Substitutions in a minibinder against UPF0235 protein CHN51_01795

The target, UPF0235 protein CHN51_01795 from Sphingomonadales: MARKTSFPPRSEMLSFIESGELTVKVTPNASDNSISLPGENGPAGILQIRVTATPENGKANAAVLKLLSKALGLPRTSLEIVRGGNARTKVISVPD

The starting minibinder, 76 residues long: SPYDSAEEIERNFAILLNIYYDLLESKKNGEKYSKARVLAGEYIAVRYRENERFSILVDAFDDLLDELIELAAAAQ

Predicted starting complex, target first:
Amino acid sequence: MARKTSFPPRSEMLSFIESGELTVKVTPNASDNSISLPGENGPAGILQIRVTATPENGKANAAVLKLLSKALGLPRTSLEIVRGGNARTKVISVPD
Amino acid sequence: SPYDSAEEIERNFAILLNIYYDLLESKKNGEKYSKARVLAGEYIAVRYRENERFSILVDAFDDLLDELIELAAAAQ
């Protein structure tokens, strides 16, 4: 069964990119794959990402990049986690 | 893109199909694949993700890319 995913407006997600980098907070082992804007009390400038994948063996990282690729309309292999590979908060390089 | 000419659409379809079979052959033979070819295929897949003519090919390319990424991760 294919997952059905809705994303925040692309223009809003793009506004979180600063100097070619996007900061995300990742919740692995979630019940769904989703992207959301931070809430009123959430960390400013940080997108919230939920993935069903486990955190082990790079699975959550792969799922995050795949989800961002779909949401942003960018090639998966053009996205790279440059900081926080083993942390819940990750920084991803995004091509121009 | 919905504004591409019919000739552009056919050209890009042929390019993606060629890339797909190149990558599939490389996987079957255990050979290294070109990152540049993967990226080129991905840009075409992104551009035509909503185009019905591409739907089967894009899905096949995405599935193959999933496999290639998994294989690369397992080798590290």
């Amino acid at each position: 069964m294919a997952r059905k995913t809705s994303f925040p407006p692309r223009s809003e997600m793009l506004s979180f990119i600063e100097s070619g980098e996007l900061t995300v907070k990742v919740t692995p082992n979630a019940s769904d794959n989703s992207i959301s804007l931070p809430g009123e009390n959430g960390p400013a400038g940080i997108l919230q990402i939920r993935v069903t994948a486990t955190p082990e063996n790079g699975k959550a990282n792969a799922a995050v990049l795949k989800l961002l690729s779909k949401a942003l309309g960018l090639p998966r292999t053009s996205l790279e986690i440059v900081r926080g590979g083993n942390a819940r908060t990750k920084v991803i390089s995004v091509p121009d | 893109s919905p504004y591409d000419s019919a000739e552009e659409i056919e050209r890009n379809f042929a390019i993606l199909l060629n890339i797909y079979y190149d990558l599939l052959e490389s996987k079957k033979n255990g050979e290294k694949y070109s990152k540049a070819r993967v990226l080129a295929g991905e840009y075409i897949a992104v551009r035509y993700r909503e185009n019905e003519r591409f739907s089967i090919l894009v899905d096949a390319f995405d599935d193959l890319l999933d496999e290639l990424i998994e294989l690369a991760a397992a080798a590290q």

The starting site centers on a target loop, G73, L74 and P75, and the helical residues K66, R76 and T77. From binder helix 2, L39, Y43 and V46 rest against that loop, while E42 hydrogen-bonds to target T77 and the backbone of R76. From helix 3, L65 and I69 lie against target R76, and D66 forms salt bridges with target K66 and R76.

All structures and binding effects here are predicted by computer, not measured in a laboratory. Each mutant is built on and compared with the incumbent, the best design so far.

1. What does R to W at position 49, in a binder loop, do? Result: It is predicted to improve binding greatly, and the mutant becomes the incumbent. The arginine only grazes target S69, K70 and G73, whereas the tryptophan lies against target R3, T5, F7 and K70 and makes a backbone hydrogen bond to R3. The binder shifts: its D59 gains a salt bridge with target R3, its D62 meets target K66, and its V46 leaves target L74. A broad, uncharged ring probably suits this patch of aromatic and basic residues better than another positive charge.

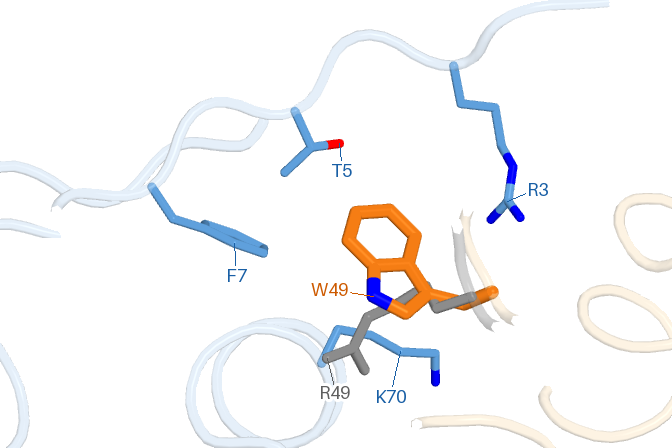
R to W at position 49, with the old binder laid onto the new pose, the old side chain gray, the new one orange, and target R3, T5, F7 and K70 blue. Each close-up shows one of several predicted models, with close polar atoms joined by dashes; a bond that most other predictions lack is treated as absent in the text.

2. What happens with Y to A at position 43, V to A at position 46 and W to I at position 49? Result: The combination is strongly disfavored by the calculation. In the incumbent, Y43 touches target P75, V46 touches target G73, and W49 covers target R3, T5, F7 and K70. With all three made smaller, no reliable binding arrangement emerges. Lost nonpolar surface is a likely cause, but no single substitution can be blamed.

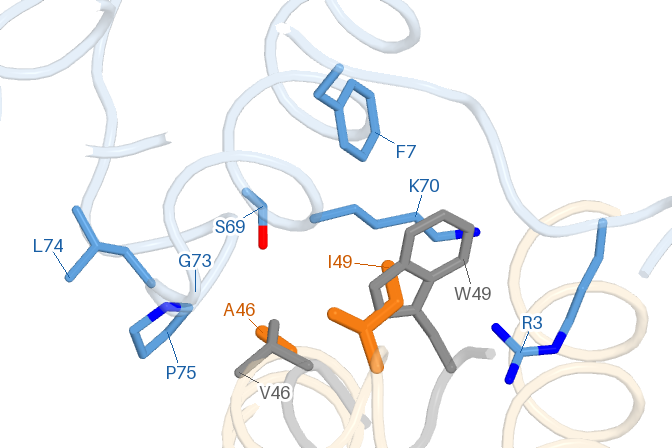
W to I at position 49 and V to A at position 46, with target R3, F7, K70, G73 and P75.

3. How does S to I at position 26, in binder helix 1, fare? Result: It is predicted to be very damaging. Neither side chain keeps a steady contact with the target, although elsewhere binder I69 loses touch with target R76. The contacts at position 26 do not explain the outcome.

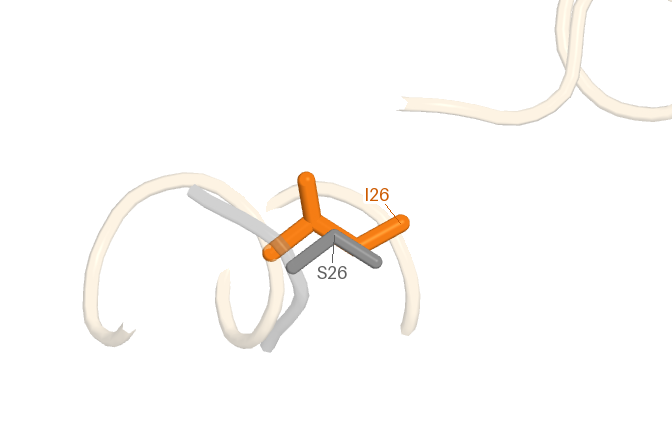
S to I at position 26, with no target residue close enough to be drawn.

4. Does D to E at position 66, in binder helix 3, make a difference? Result: The mutant is predicted to bind more tightly and becomes the incumbent. The aspartate forms a salt bridge with target K66, while the glutamate pairs with target R76. The charge is unchanged, so the extra methylene group may let the carboxylate reach a better-placed partner.

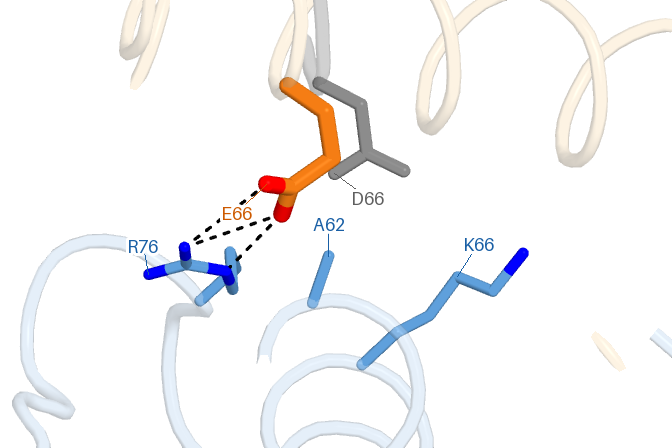
D to E at position 66, with target A62, K66 and R76.

5. What about S to M at position 55, also in helix 3? Result: It is predicted to impair binding severely. The serine has no lasting contact with the target, and the methionine mutant cannot be placed on the target with confidence. That leaves the cause unclear.

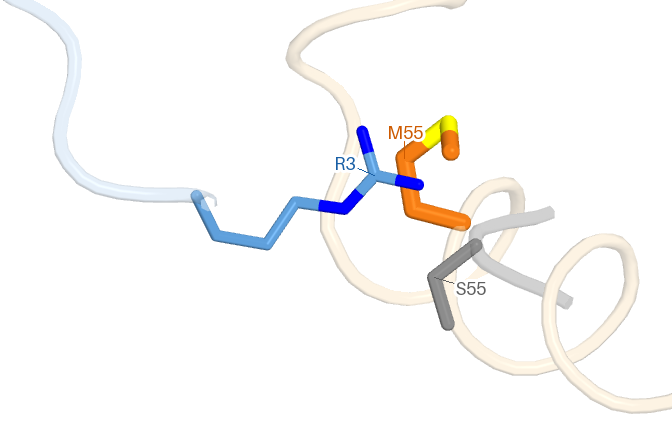
S to M at position 55, laid onto the earlier design's pose, with target R3.

6. What follows from Y to E at position 43, W to R at position 49 and E to D at position 66? Result: The mutant is predicted to bind far more weakly. In the incumbent, Y43 meets target P75, W49 meets target T5, F7 and K70, and E66 pairs with target R76. The mutant yields no dependable model of the complex. Undoing both earlier gains plausibly accounts for much of the loss, and the effect of binder E43 cannot be separated out.

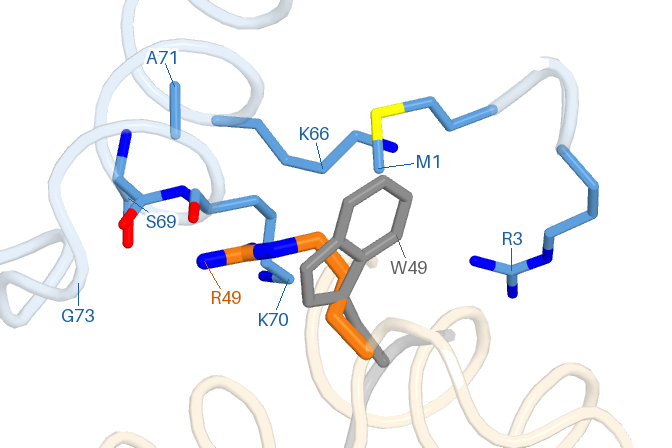
W to R at position 49, overlaid on the earlier design's pose, with target R3, S69, K70 and G73.

7. How do A to D at position 6, L to K at position 17 and S to M at position 55 act together? Result: The set is predicted to be advantageous, and all three enter the incumbent. Binder positions 6 and 17, in helix 1, make no steady target contact before or after. Unlike the serine, M55 lies against target R3 and makes a backbone hydrogen bond to it, and binder W49 regains contact with R3. Since the same methionine alone is strongly disfavored in mutant 5, its effect appears to depend on one or both helix 1 substitutions, in a way the contacts do not reveal.

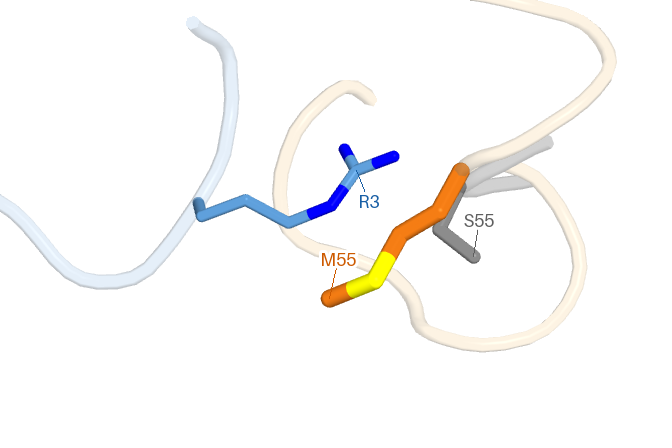
S to M at position 55, with target R3.

8. What is the effect of V to Q at position 46, in binder helix 2? Result: The calculation strongly disfavors it. The valine sits against target G73, and with glutamine the binder finds no well-defined placement. Glycine has no side chain and lets a neighbor approach its backbone closely, so a compact nonpolar group may fit here better than a long polar one.

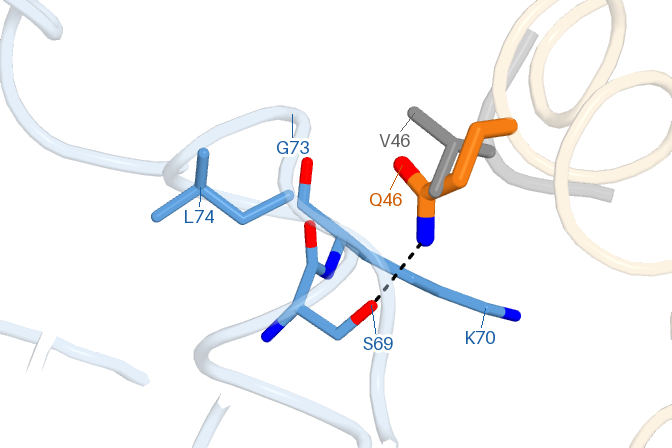
V to Q at position 46, with target S69, K70, G73 and L74.

9. And V to A at position 38, earlier in the same helix? Result: Binding is predicted to be much weaker. The valine only brushes target T77, yet the alanine mutant has no reliable bound arrangement. So slight a contact hardly explains the loss, though valine might help support the neighboring interface residues.

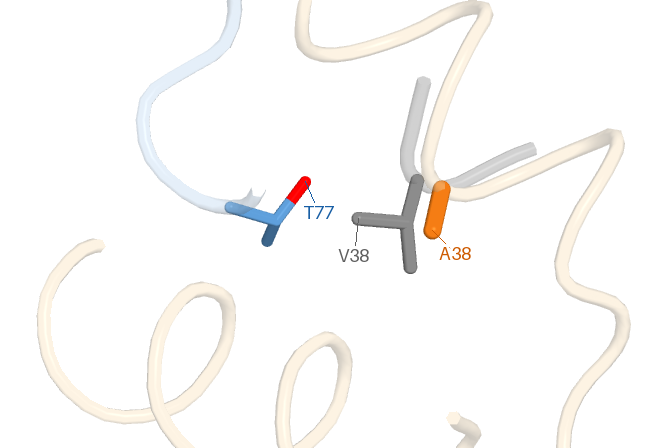
V to A at position 38, laid onto the earlier design's pose, with target T77.

10. What does W to R at position 49 do on its own? Result: It is predicted to be highly damaging. The tryptophan spans target R3, T5, F7 and K70, whereas the arginine mutant cannot be positioned with any certainty. This mirrors mutant 1 and suggests that the large ring remains important alongside the later substitutions.

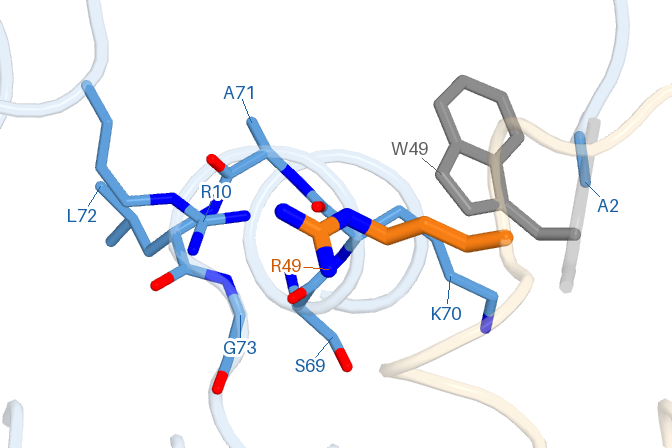
W to R at position 49, superimposed on the earlier design's pose, with target A2, R10, S69, K70 and G73.

11. What comes of V to A at position 46, W to G at position 49 and I to E at position 56? Result: Together they are predicted to impair binding greatly. In the incumbent, V46 touches target G73 and W49 covers the patch around target F7, while I56, in helix 3, has no steady target partner. No convincing complex emerges for the mutant. Removing the ring is a plausible cause, but the other substitutions may contribute.

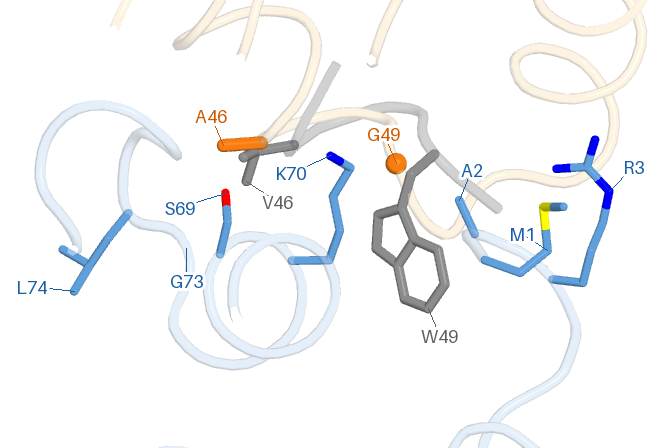
W to G at position 49 and V to A at position 46, laid onto the earlier design's pose, with target R3, K70, G73 and L74.

12. How does V to A at position 46 behave alone? Result: The mutant is predicted to bind far more weakly. Alanine still touches target G73, and binder E42 even gains a contact with target R76, so the contacts offer no direct explanation. Taken with mutant 8, this suggests that valine's size and branched shape matter, since a smaller residue can touch the same partner while filling less space.

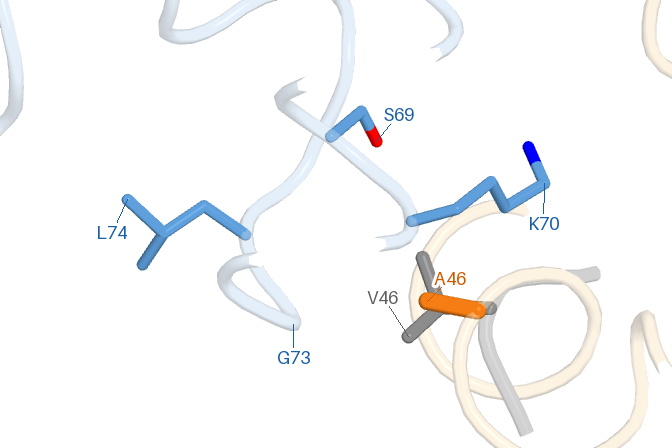
V to A at position 46, with target S69, K70, G73 and L74.

13. What if helix 3 receives I to Q at position 56, L to P at position 65 and E to K at position 66? Result: The set is heavily disfavored by the calculation. In the incumbent, I56 makes no lasting target contact, L65 rests on target R76 and T77, and E66 pairs with R76. The mutant's position on the target is unresolved. Proline may distort the helix and lysine may repel target R76, but neither is tested alone.

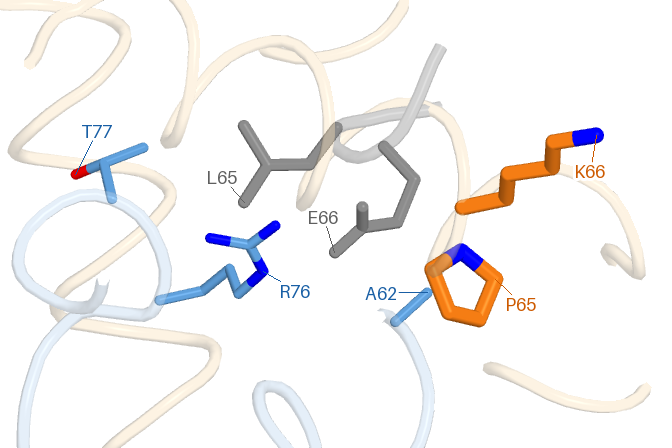
E to K at position 66 and L to P at position 65, overlaid on the earlier design's pose, with target A62, R76 and T77.

14. What does Y to A at position 43 do by itself? Result: It is predicted to be tolerated, with binding about unchanged, and the incumbent keeps its tyrosine. The ring lies against target P75, while alanine makes no steady contact. That contact therefore seems dispensable, which points toward positions 46 and 49 as the source of the loss in mutant 2.

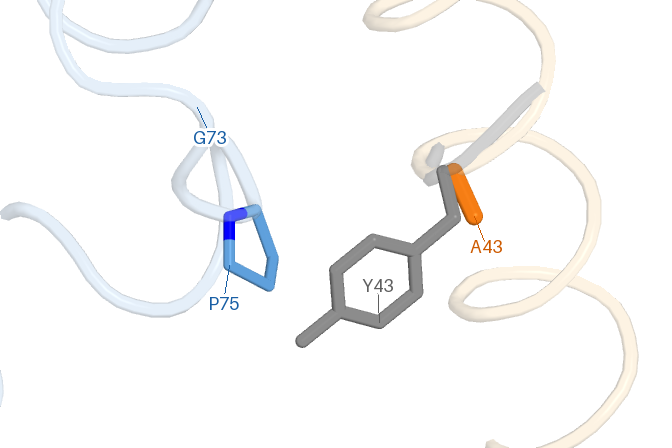
Y to A at position 43, with target G73 and P75.

15. What of W to I at position 49, also by itself? Result: It is predicted to weaken binding sharply. Tryptophan reaches across target R3, T5, F7 and K70, while isoleucine gives no trustworthy model of the complex. Nonpolar character alone is apparently not enough, and the broad, flat ring probably supplies what both isoleucine and arginine lack.

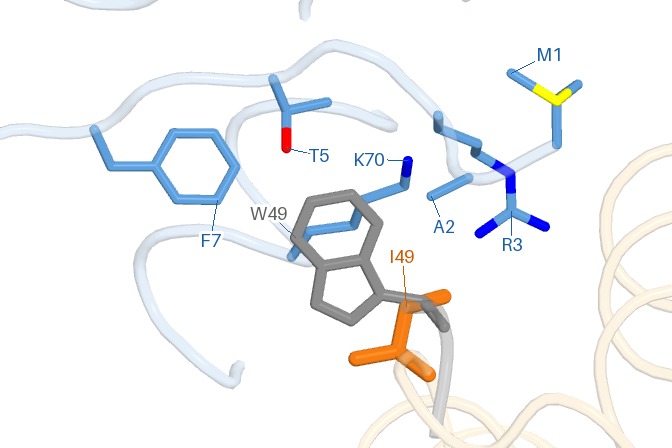
W to I at position 49, with target R3, T5, F7 and K70.

16. How does the design respond to D to T at position 59, in helix 3? Result: The substitution is predicted to be severely damaging. The aspartate forms a salt bridge with target R3, and with threonine the binder has no clear placement. A neutral side chain cannot supply that charge pairing, which may help hold the target's N-terminal segment beside binder W49 and M55.

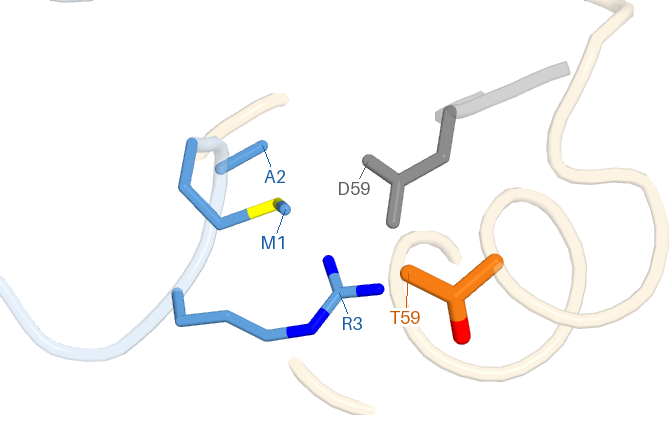
D to T at position 59, laid onto the earlier design's pose, with target M1, A2 and R3.

The best design overall is mutant 7, which is predicted to bind far more tightly than the start. It carries A to D at position 6, L to K at position 17, R to W at position 49, S to M at position 55 and D to E at position 66.

Its sequence: SPYDSDEEIERNFAILKNIYYDLLESKKNGEKYSKARVLAGEYIAVRYWENERFMILVDAFDDLLEELIELAAAAQ

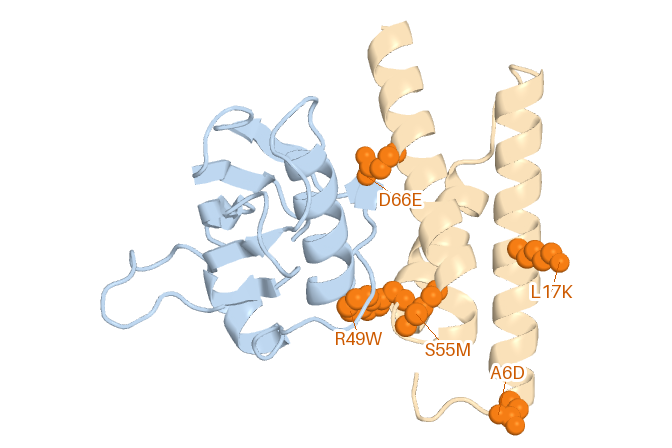
The whole final complex, with the target pale blue, the binder pale orange, and the side chains that differ from the start as orange spheres.

What does this target want from a binder? The predictions favor a large aromatic ring, W49, across target R3, T5, F7 and K70, and a compact branched side chain, V46, against target G73. They also favor acids facing the target's basic residues: D59 for target R3, and E66 rather than the shorter aspartate for target R76. In the final model, binder D62 also pairs with target K70, binder E42 hydrogen-bonds to target R76 and T77, and binder L39, L65 and I69 supply nonpolar contact along target P75 to T77, though none of these is tested singly.

The predictions argue against shrinking binder V38 or V46, putting glutamine at position 46, replacing W49 with arginine or isoleucine, or removing the charge of D59. Binder Y43 can give up its ring at little predicted cost. Positions without steady target contact still call for care: isoleucine at binder position 26 is strongly disfavored, and M55 is favored only in the mutant that also carries D6 and K17.